# Side-chain swaps in a minibinder against a reelin domain-containing protein

The target was a reelin domain-containing protein from Pieris macdunnoughi.

Target sequence: MISRLVVLFLLYWRHRTQPLSTIPYRFVASSAMYRPGMRITVSIEGVDTFKGFFIQARSVETNDWIGAWEKTPNTTVHPECSSVTHADPRDKSRATLVWRSPQHTHGRVYFTGTILKNYGTFWSNLIADAPQDPADLQIIG

Starting binder sequence: SEEEEKEEFLKEVRERAEEEAKKNDDDLFSMVSALANSVAYELGDSEEAKELAERAFRIVYDIFVKANPEKYKKSKENQ

Computed backbone of the complex, before any changes:
Amino acid sequence: MISRLVVLFLLYWRHRTQPLSTIPYRFVASSAMYRPGMRITVSIEGVDTFKGFFIQARSVETNDWIGAWEKTPNTTVHPECSSVTHADPRDKSRATLVWRSPQHTHGRVYFTGTILKNYGTFWSNLIADAPQDPADLQIIG
Amino acid sequence: SEEEEKEEFLKEVRERAEEEAKKNDDDLFSMVSALANSVAYELGDSEEAKELAERAFRIVYDIFVKANPEKYKKSKENQ
Repeated sequence: MISRLVVLFLLYWRHRTQPLSTIPYRFVASSAMYRPGMRITVSIEGVDTFKGFFIQARSVETNDWIGAWEKTPNTTVHPECSSVTHADPRDKSRATLVWRSPQHTHGRVYFTGTILKNYGTFWSNLIADAPQDPADLQIIG
Repeated sequence: SEEEEKEEFLKEVRERAEEEAKKNDDDLFSMVSALANSVAYELGDSEEAKELAERAFRIVYDIFVKANPEKYKKSKENQ
């Protein structure tokens, strides 16, 4: 029982991430720019199911962890590292997550993480796609 | 016992996190993902499983922050 848990942890840890070109999911964010206290929706969906995810928000400018995730019954949030993970092991075809930006700053954010399809099959180092706004390009320079 | 087996799991988590934090890699995501999936797969979504996963996450987080405080600490302004 717990011995299996150690074995599973070590096996998950040692498995290689799948090639990005094989990912069967859309991983998207509603914006890559934030104003103080702004909400951004981050979603995962696809024809295949997935069992889990771990997603973190980071500043493009500093690469620091920024903002906070809104907690739901189906997620666990880790405010210390601006991250959200699944709270249940069931197969999912869709996850919709809400991130709230810091209250006193503006800037660019990117959402990075891992999506797990099943034991031994995961895609790491993902970056969510976000729409580009011509005004956003002027800010970044 | 069951409690002894949980402590053995948490000991392995600690040892692995200490090794990975020394490599100056940003592997926090991969390790936390592996922890969450291992606990969920073996123990399901019970309150016991959620507690164990949170204990494991806390161990990893504290180790990585201690090893690279500038990289992982958040300022007050980031909230």

All structures and binding outcomes described here were computed, not measured.

## D26S

The D26S mutant ranked about level with the starting design. The swap removed a negative charge from the binder's second helix, but the model could not place either version on the target with confidence. The start remained the running best.

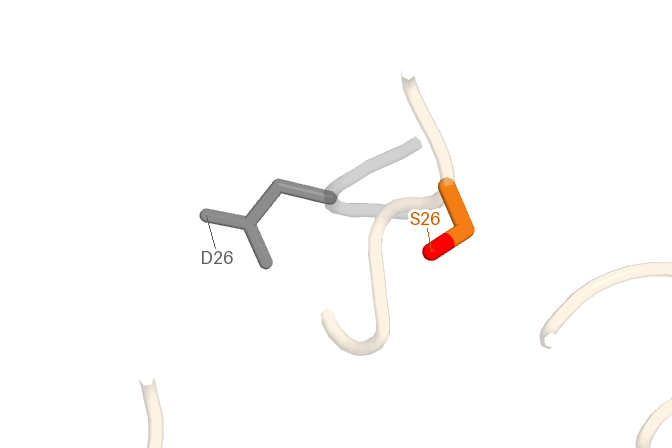
D26S, with no target residue near enough to draw and the old binder overlaid on the new pose; close-ups show old side chains in gray, new ones in orange and target residues in blue. Each close-up shows one of several predicted models, with close polar atoms joined by dashes; the text follows the consensus of the predictions, so the two can differ.

## V32I

V32I made no appreciable difference in the prediction. Isoleucine added one carbon to a branched, hydrophobic side chain in the second helix. The binder's placement stayed uncertain, and the swap was dropped.

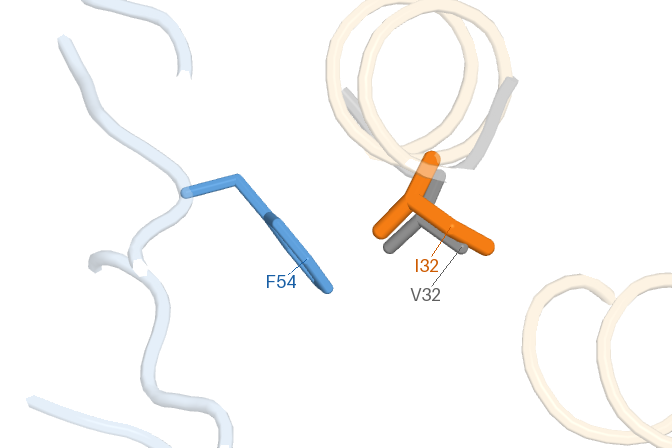
V32I beside the target's Phe54.

## K6R

With K6R, the binder again scored about even with the running best. Arginine preserved the positive charge at this first-helix position, and no reliable pose emerged. Lys6 stayed.

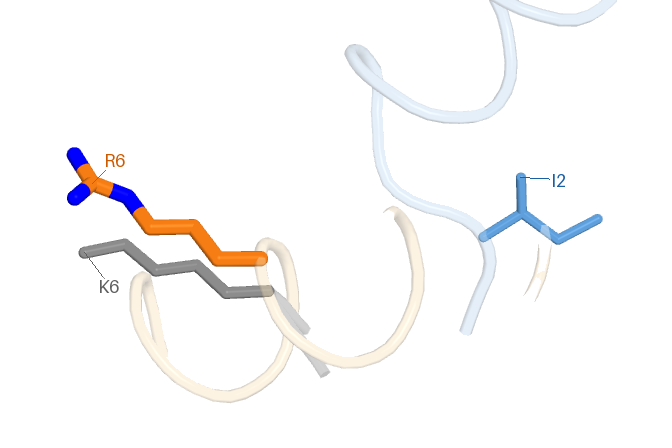
K6R beside the target's Ile2.

## E77S

E77S left the ranking essentially unchanged and was not kept. It replaced an acid in the binder's C-terminal loop with a small polar residue, which made no consistent contact with the target.

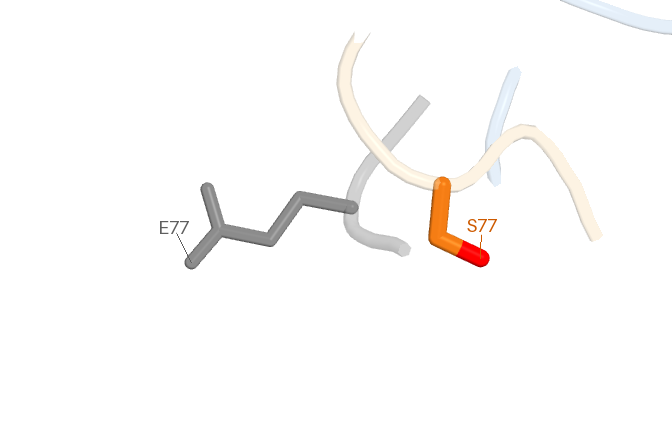
E77S, with no target residue within drawing range.

## E77Y

The E77Y mutant also came out roughly level. An aromatic ring offered much more packing surface than serine had at this loop position, yet the binding geometry remained unresolved. Glu77 was retained.

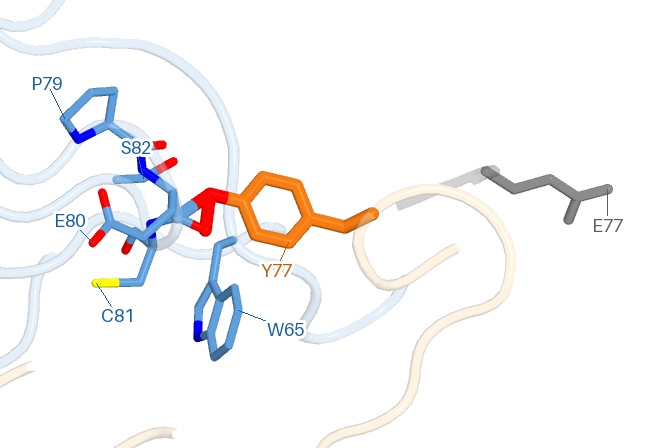
E77Y near the target's Trp65 and Pro79 through Ser82, with the old binder overlaid on the new pose.

## E12F

E12F scored about the same as the running best. Exchanging a charged residue for a hydrophobic ring in the first helix did not settle the binder onto the target, so the starting design stood.

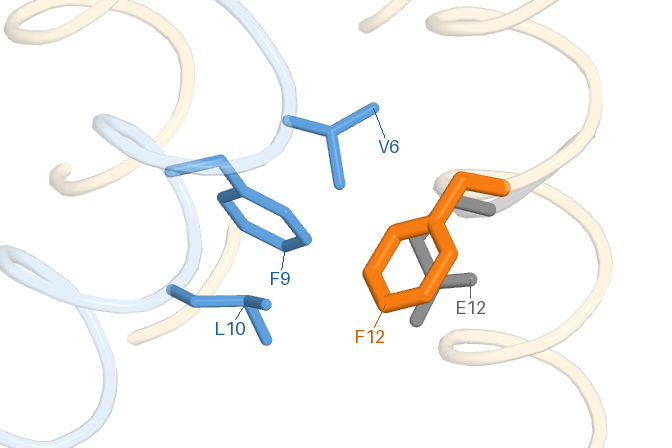
E12F with the target's Val6, Phe9 and Leu10.

## D26A/N78I

Together, D26A/N78I ranked neither clearly higher nor lower. Both swaps made polar positions nonpolar, one in the second helix and one in the terminal loop. The pose was still uncertain, and neither was carried forward.

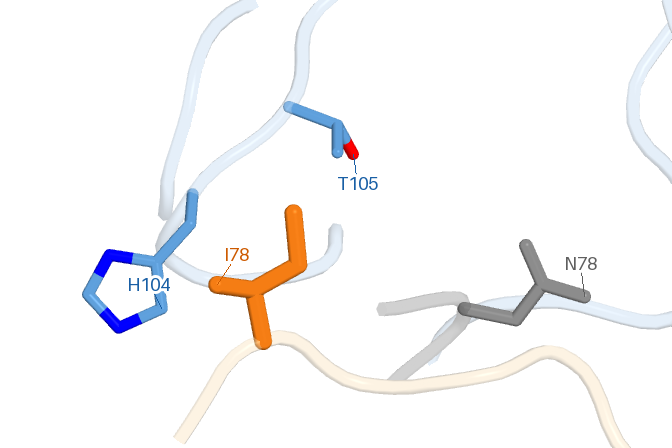
N78I near the target's His104 and Thr105, with the old binder overlaid on the new pose.

## F29W/Y61E

F29W/Y61E came out behind in the prediction and was discarded. It enlarged a ring in the second helix and replaced one in the third helix with an acid. Without a dependable pose for either design, contacts could not explain the decline or assign it to one swap.

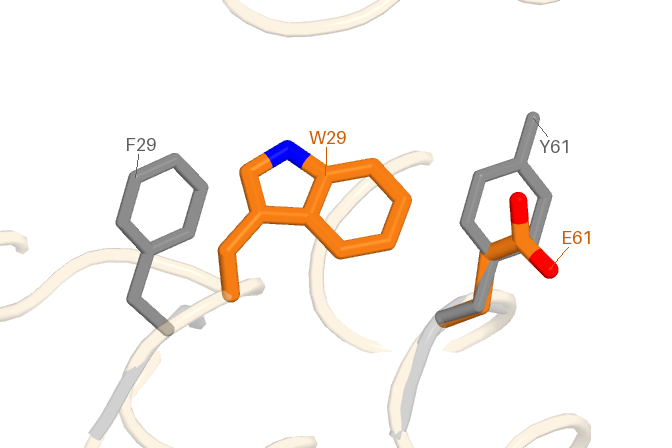
F29W/Y61E, with the old binder overlaid on the new pose and no target residue close enough to show.

## K74L

K74L ranked higher and became the running best. With lysine at this position in the terminal loop, the binder had lacked a trustworthy pose. Leu74 now packed against Trp65 and Glu80, both in target loops.

A compact hydrophobic side chain plausibly suited the broad indole ring of Trp65 better than a flexible, charged one. Lysine might have seemed the natural partner for the target's Glu80, but a nearby opposite charge did not decide the comparison.

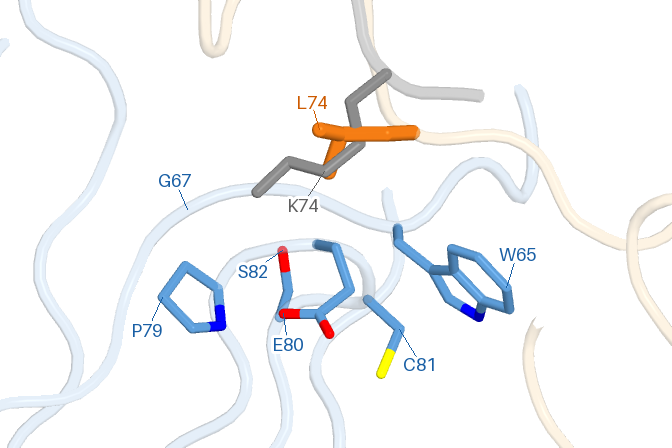
K74L among the target's Trp65, Gly67 and Pro79 through Ser82.

## E77H

Added to the K74L design, E77H scored below the running best. The binder's Glu77 had rested against the target's Pro102 and Thr105, whereas the histidine mutant had no reliable pose.

Glutamate may have fitted that loop surface better than an imidazole ring. The earlier neutral swaps here were made before Leu74 was present, so a position's importance may have depended on the rest of the binder. Glu77 was kept.

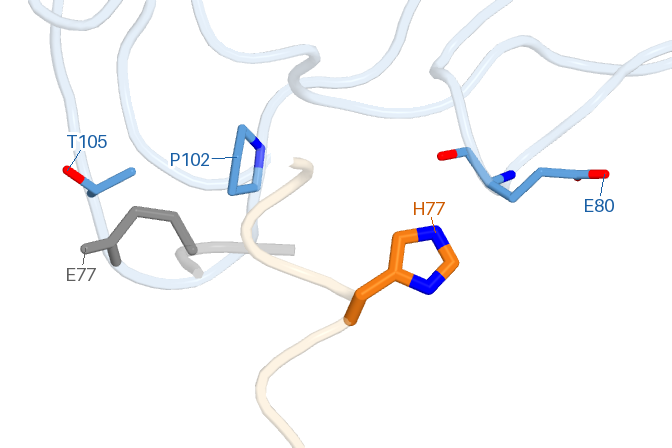
E77H with the target's Glu80, Pro102 and Thr105, the mutant overlaid on the earlier pose.

## M31F

The M31F mutant ranked lower and was set aside. Met31, in the binder's second helix, had packed against Phe9 and Trp13 on the target's N-terminal helix. With phenylalanine, the placement became uncertain. Flexible methionine could probably mold itself to those rings in a way that a rigid ring could not.

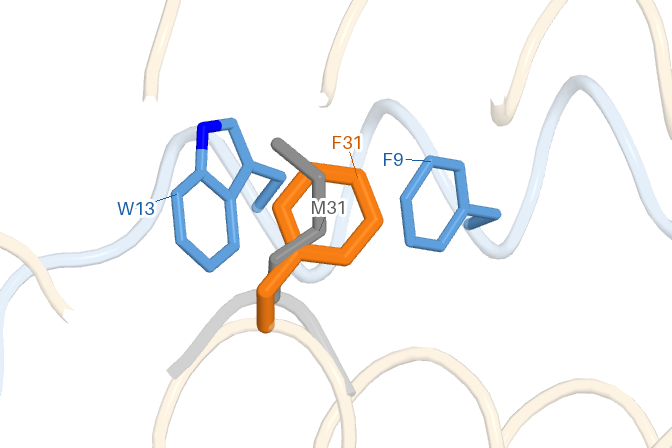
M31F beside the target's Phe9 and Trp13.

## S30E/N37P

S30E/N37P came out far ahead in the prediction, and both second-helix swaps joined K74L in the running best. The binder's Ser30 had only grazed the target's Trp13 and Ser124. Glu30 instead lay against the target strand residues Phe54, Gln56, Thr112 and Gly113, and hydrogen-bonded to Thr112. Its longer chain and carboxylate seemed suited to this partly aromatic, partly polar patch.

The binder's Asn37 had packed against the target's Tyr12 and Leu116, but Pro37 had no persistent partner. Elsewhere, binder Met31 left target Phe9 and met Phe122, while binder Val32 and Ser33 gained target Trp13 and Phe54, respectively. Contacts from binder Phe9 to target Val6 and from binder Leu28 to target Trp65 disappeared. The helix appeared to have been reseated, though this mutant alone could not divide the credit between its swaps.

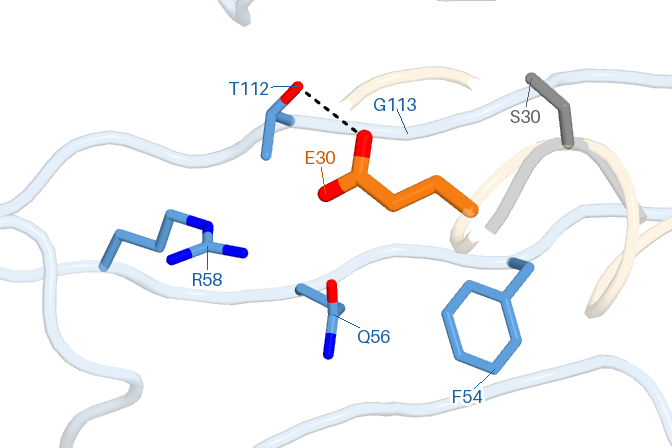
S30E with the target's Phe54, Gln56, Arg58, Thr112 and Gly113, the old binder overlaid on the new pose.

## E30F/F57S

E30F/F57S scored far below the running best and was not adopted. The first swap removed the carboxylate that had hydrogen-bonded to the target's Thr112. The second removed a third-helix ring that had packed against the target's Phe54, His78 and Cys81. No dependable pose remained, and either loss, or both, could have been responsible.

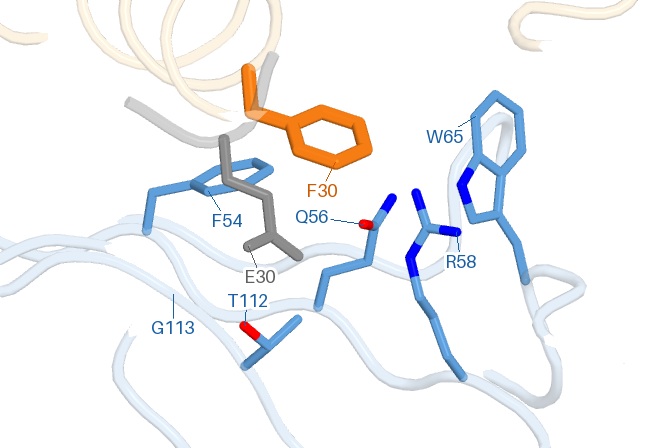
E30F with the target's Phe54, Gln56, Arg58, Trp65, Thr112 and Gly113.

## P37N

Reverting one position with P37N ranked far lower. Although the binder's Pro37 had made no lasting target contact, restoring asparagine left the complex without a reliable pose.

This isolated the proline's value: Glu30 and Leu74 did not sustain the ranking without it. Direct contacts offered no explanation. Proline restricts the backbone and cannot donate a backbone hydrogen bond, so it may have bent the second helix into a shape that fitted the target. Pro37 stayed.

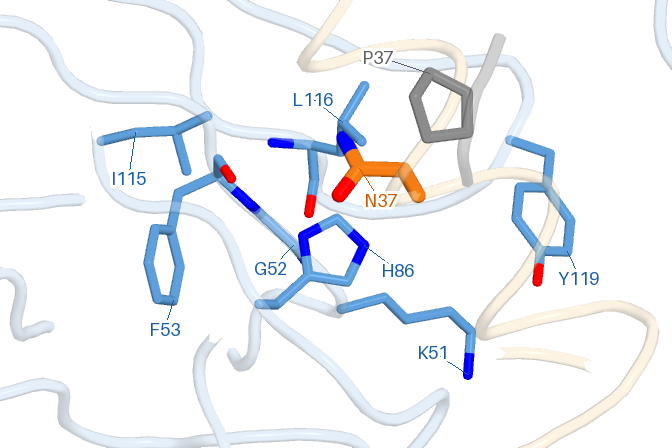
P37N near the target's Phe53, His86, Leu116 and Tyr119, with the mutant overlaid on the earlier pose.

## L52S

L52S fell far behind in the prediction and was dropped. Leu52, in the binder's third helix, had only brushed the target's Leu5. Ser52 made a hydrogen bond involving the backbone with the target's Ser3, and the pose shifted.

Binder Ala34 and Pro37 picked up target Phe54 and His86, respectively. However, binder Glu5 lost target Ser3, and binder Glu12 lost target Phe9 and Leu10. Leucine may have supported the binder's own helix packing, a role that one new hydrogen bond would not replace.

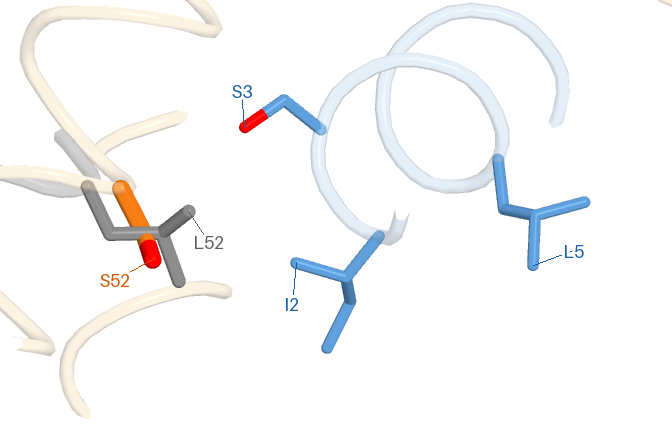
L52S with the target's Ile2, Ser3 and Leu5.

## L35I/P37N

The L35I/P37N mutant ranked far lower, and neither swap was kept. Leu35, in the binder's second helix, had nestled among the target's Tyr12, Trp13, Leu116 and Phe122. In the shifted pose, Ile35 reached only target Phe9, while Asn37 regained target Tyr12 and Leu116.

Binder Met31 returned to target Phe9 and binder Leu28 to target Trp65, while binder Glu30 lost target Phe54 and its hydrogen bond to Thr112. This resembled the arrangement before S30E/N37P. Since P37N had been costly alone, the effect of Ile35 could not be read from this pair.

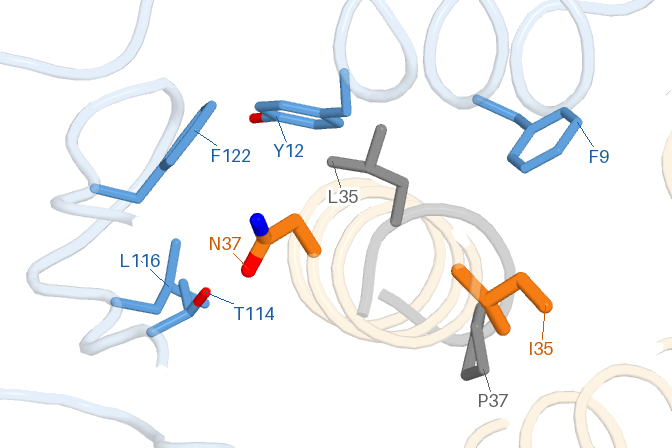
L35I/P37N with the target's Phe9, Tyr12, Thr114, Leu116 and Phe122, the old binder overlaid on the new pose.

## L35I/Y61H

L35I/Y61H likewise scored far below the running best, which stayed unchanged. The binder's Ile35 again exchanged leucine's hydrophobic cluster for target Phe9. In the third helix, Tyr61 had packed against the target's Trp65, Glu80 and Cys81, but the smaller His61 found no stable contact.

The pose moved, separating binder Phe29 from target Trp65 and breaking the hydrogen bond between binder Glu30 and target Thr112. Two packing sites had changed at once, so neither swap could take sole blame.

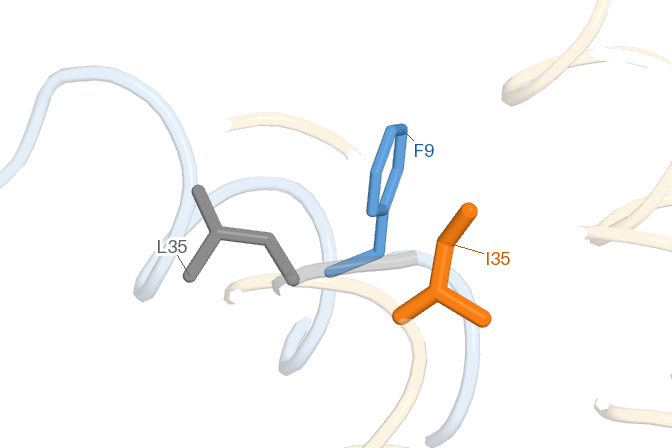
L35I beside the target's Phe9, with the old binder overlaid on the new pose.

## L35I

On its own, L35I came out far behind in the prediction and was rejected. Leucine's fit among the target's Tyr12, Trp13, Leu116 and Phe122 gave way to an uncertain pose.

The two residues are isomers, but isoleucine branches next to the backbone, whereas leucine branches one carbon farther out. That shape difference probably kept Ile35 from filling the site, consistent with all three mutants that carried it.

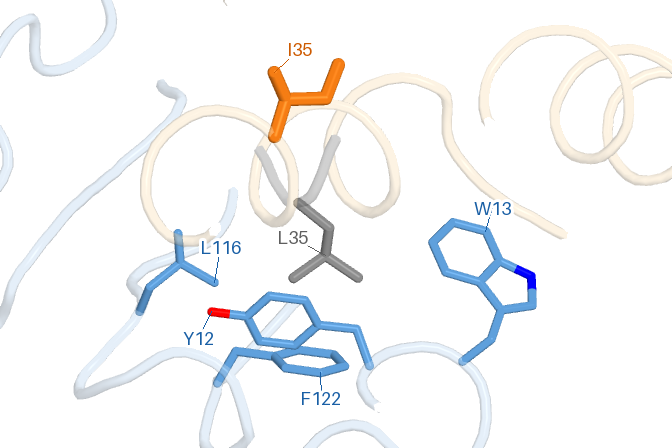
L35I with the target's Tyr12, Trp13, Leu116 and Phe122, the mutant overlaid on the earlier pose.

## The resulting design and the target's preferences

The best design overall carried S30E/N37P/K74L. It ranked far higher than the start and had a confidently predicted interface.

Final binder sequence: SEEEEKEEFLKEVRERAEEEAKKNDDDLFEMVSALAPSVAYELGDSEEAKELAERAFRIVYDIFVKANPEKYKLSKENQ

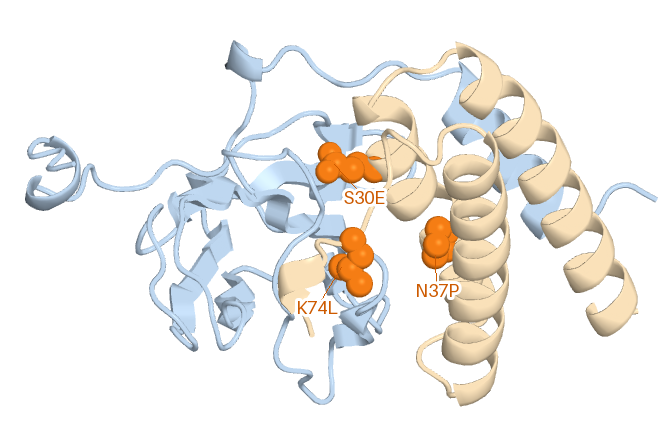
The whole final complex, with the target in pale blue, the binder in pale orange and side chains changed from the start as orange spheres.

The predictions favored hydrophobic packing at two sites in particular. Binder Leu35 fitted among target Tyr12, Trp13, Leu116 and Phe122, and binder Leu74 lay against target Trp65 and Glu80. The binder's aromatic Phe29 and Tyr61 also met target Trp65, and its Phe57 met target Phe54, although none of these rings was tested alone.

Polar contacts accompanied that packing in the model. Binder Glu30 hydrogen-bonded to target Thr112, and binder Ser38 to target His86. Binder Glu5, Asp45 and Arg58 formed salt bridges with target Arg4, Arg90 and Glu80, respectively, while the backbone of the binder's terminal loop paired with that of target Trp65. Their individual contributions were not isolated.

The predictions also favored Pro37 and Leu52 in the binder despite little direct contact, probably for the shape they gave it. They disfavored isoleucine at binder position 35, asparagine at 37 and serine at 52, along with phenylalanine at 31 and histidine at 77 in the K74L design. Overall, they favored closely fitted hydrophobic side chains, complementary polar groups and a scaffold that held both in place.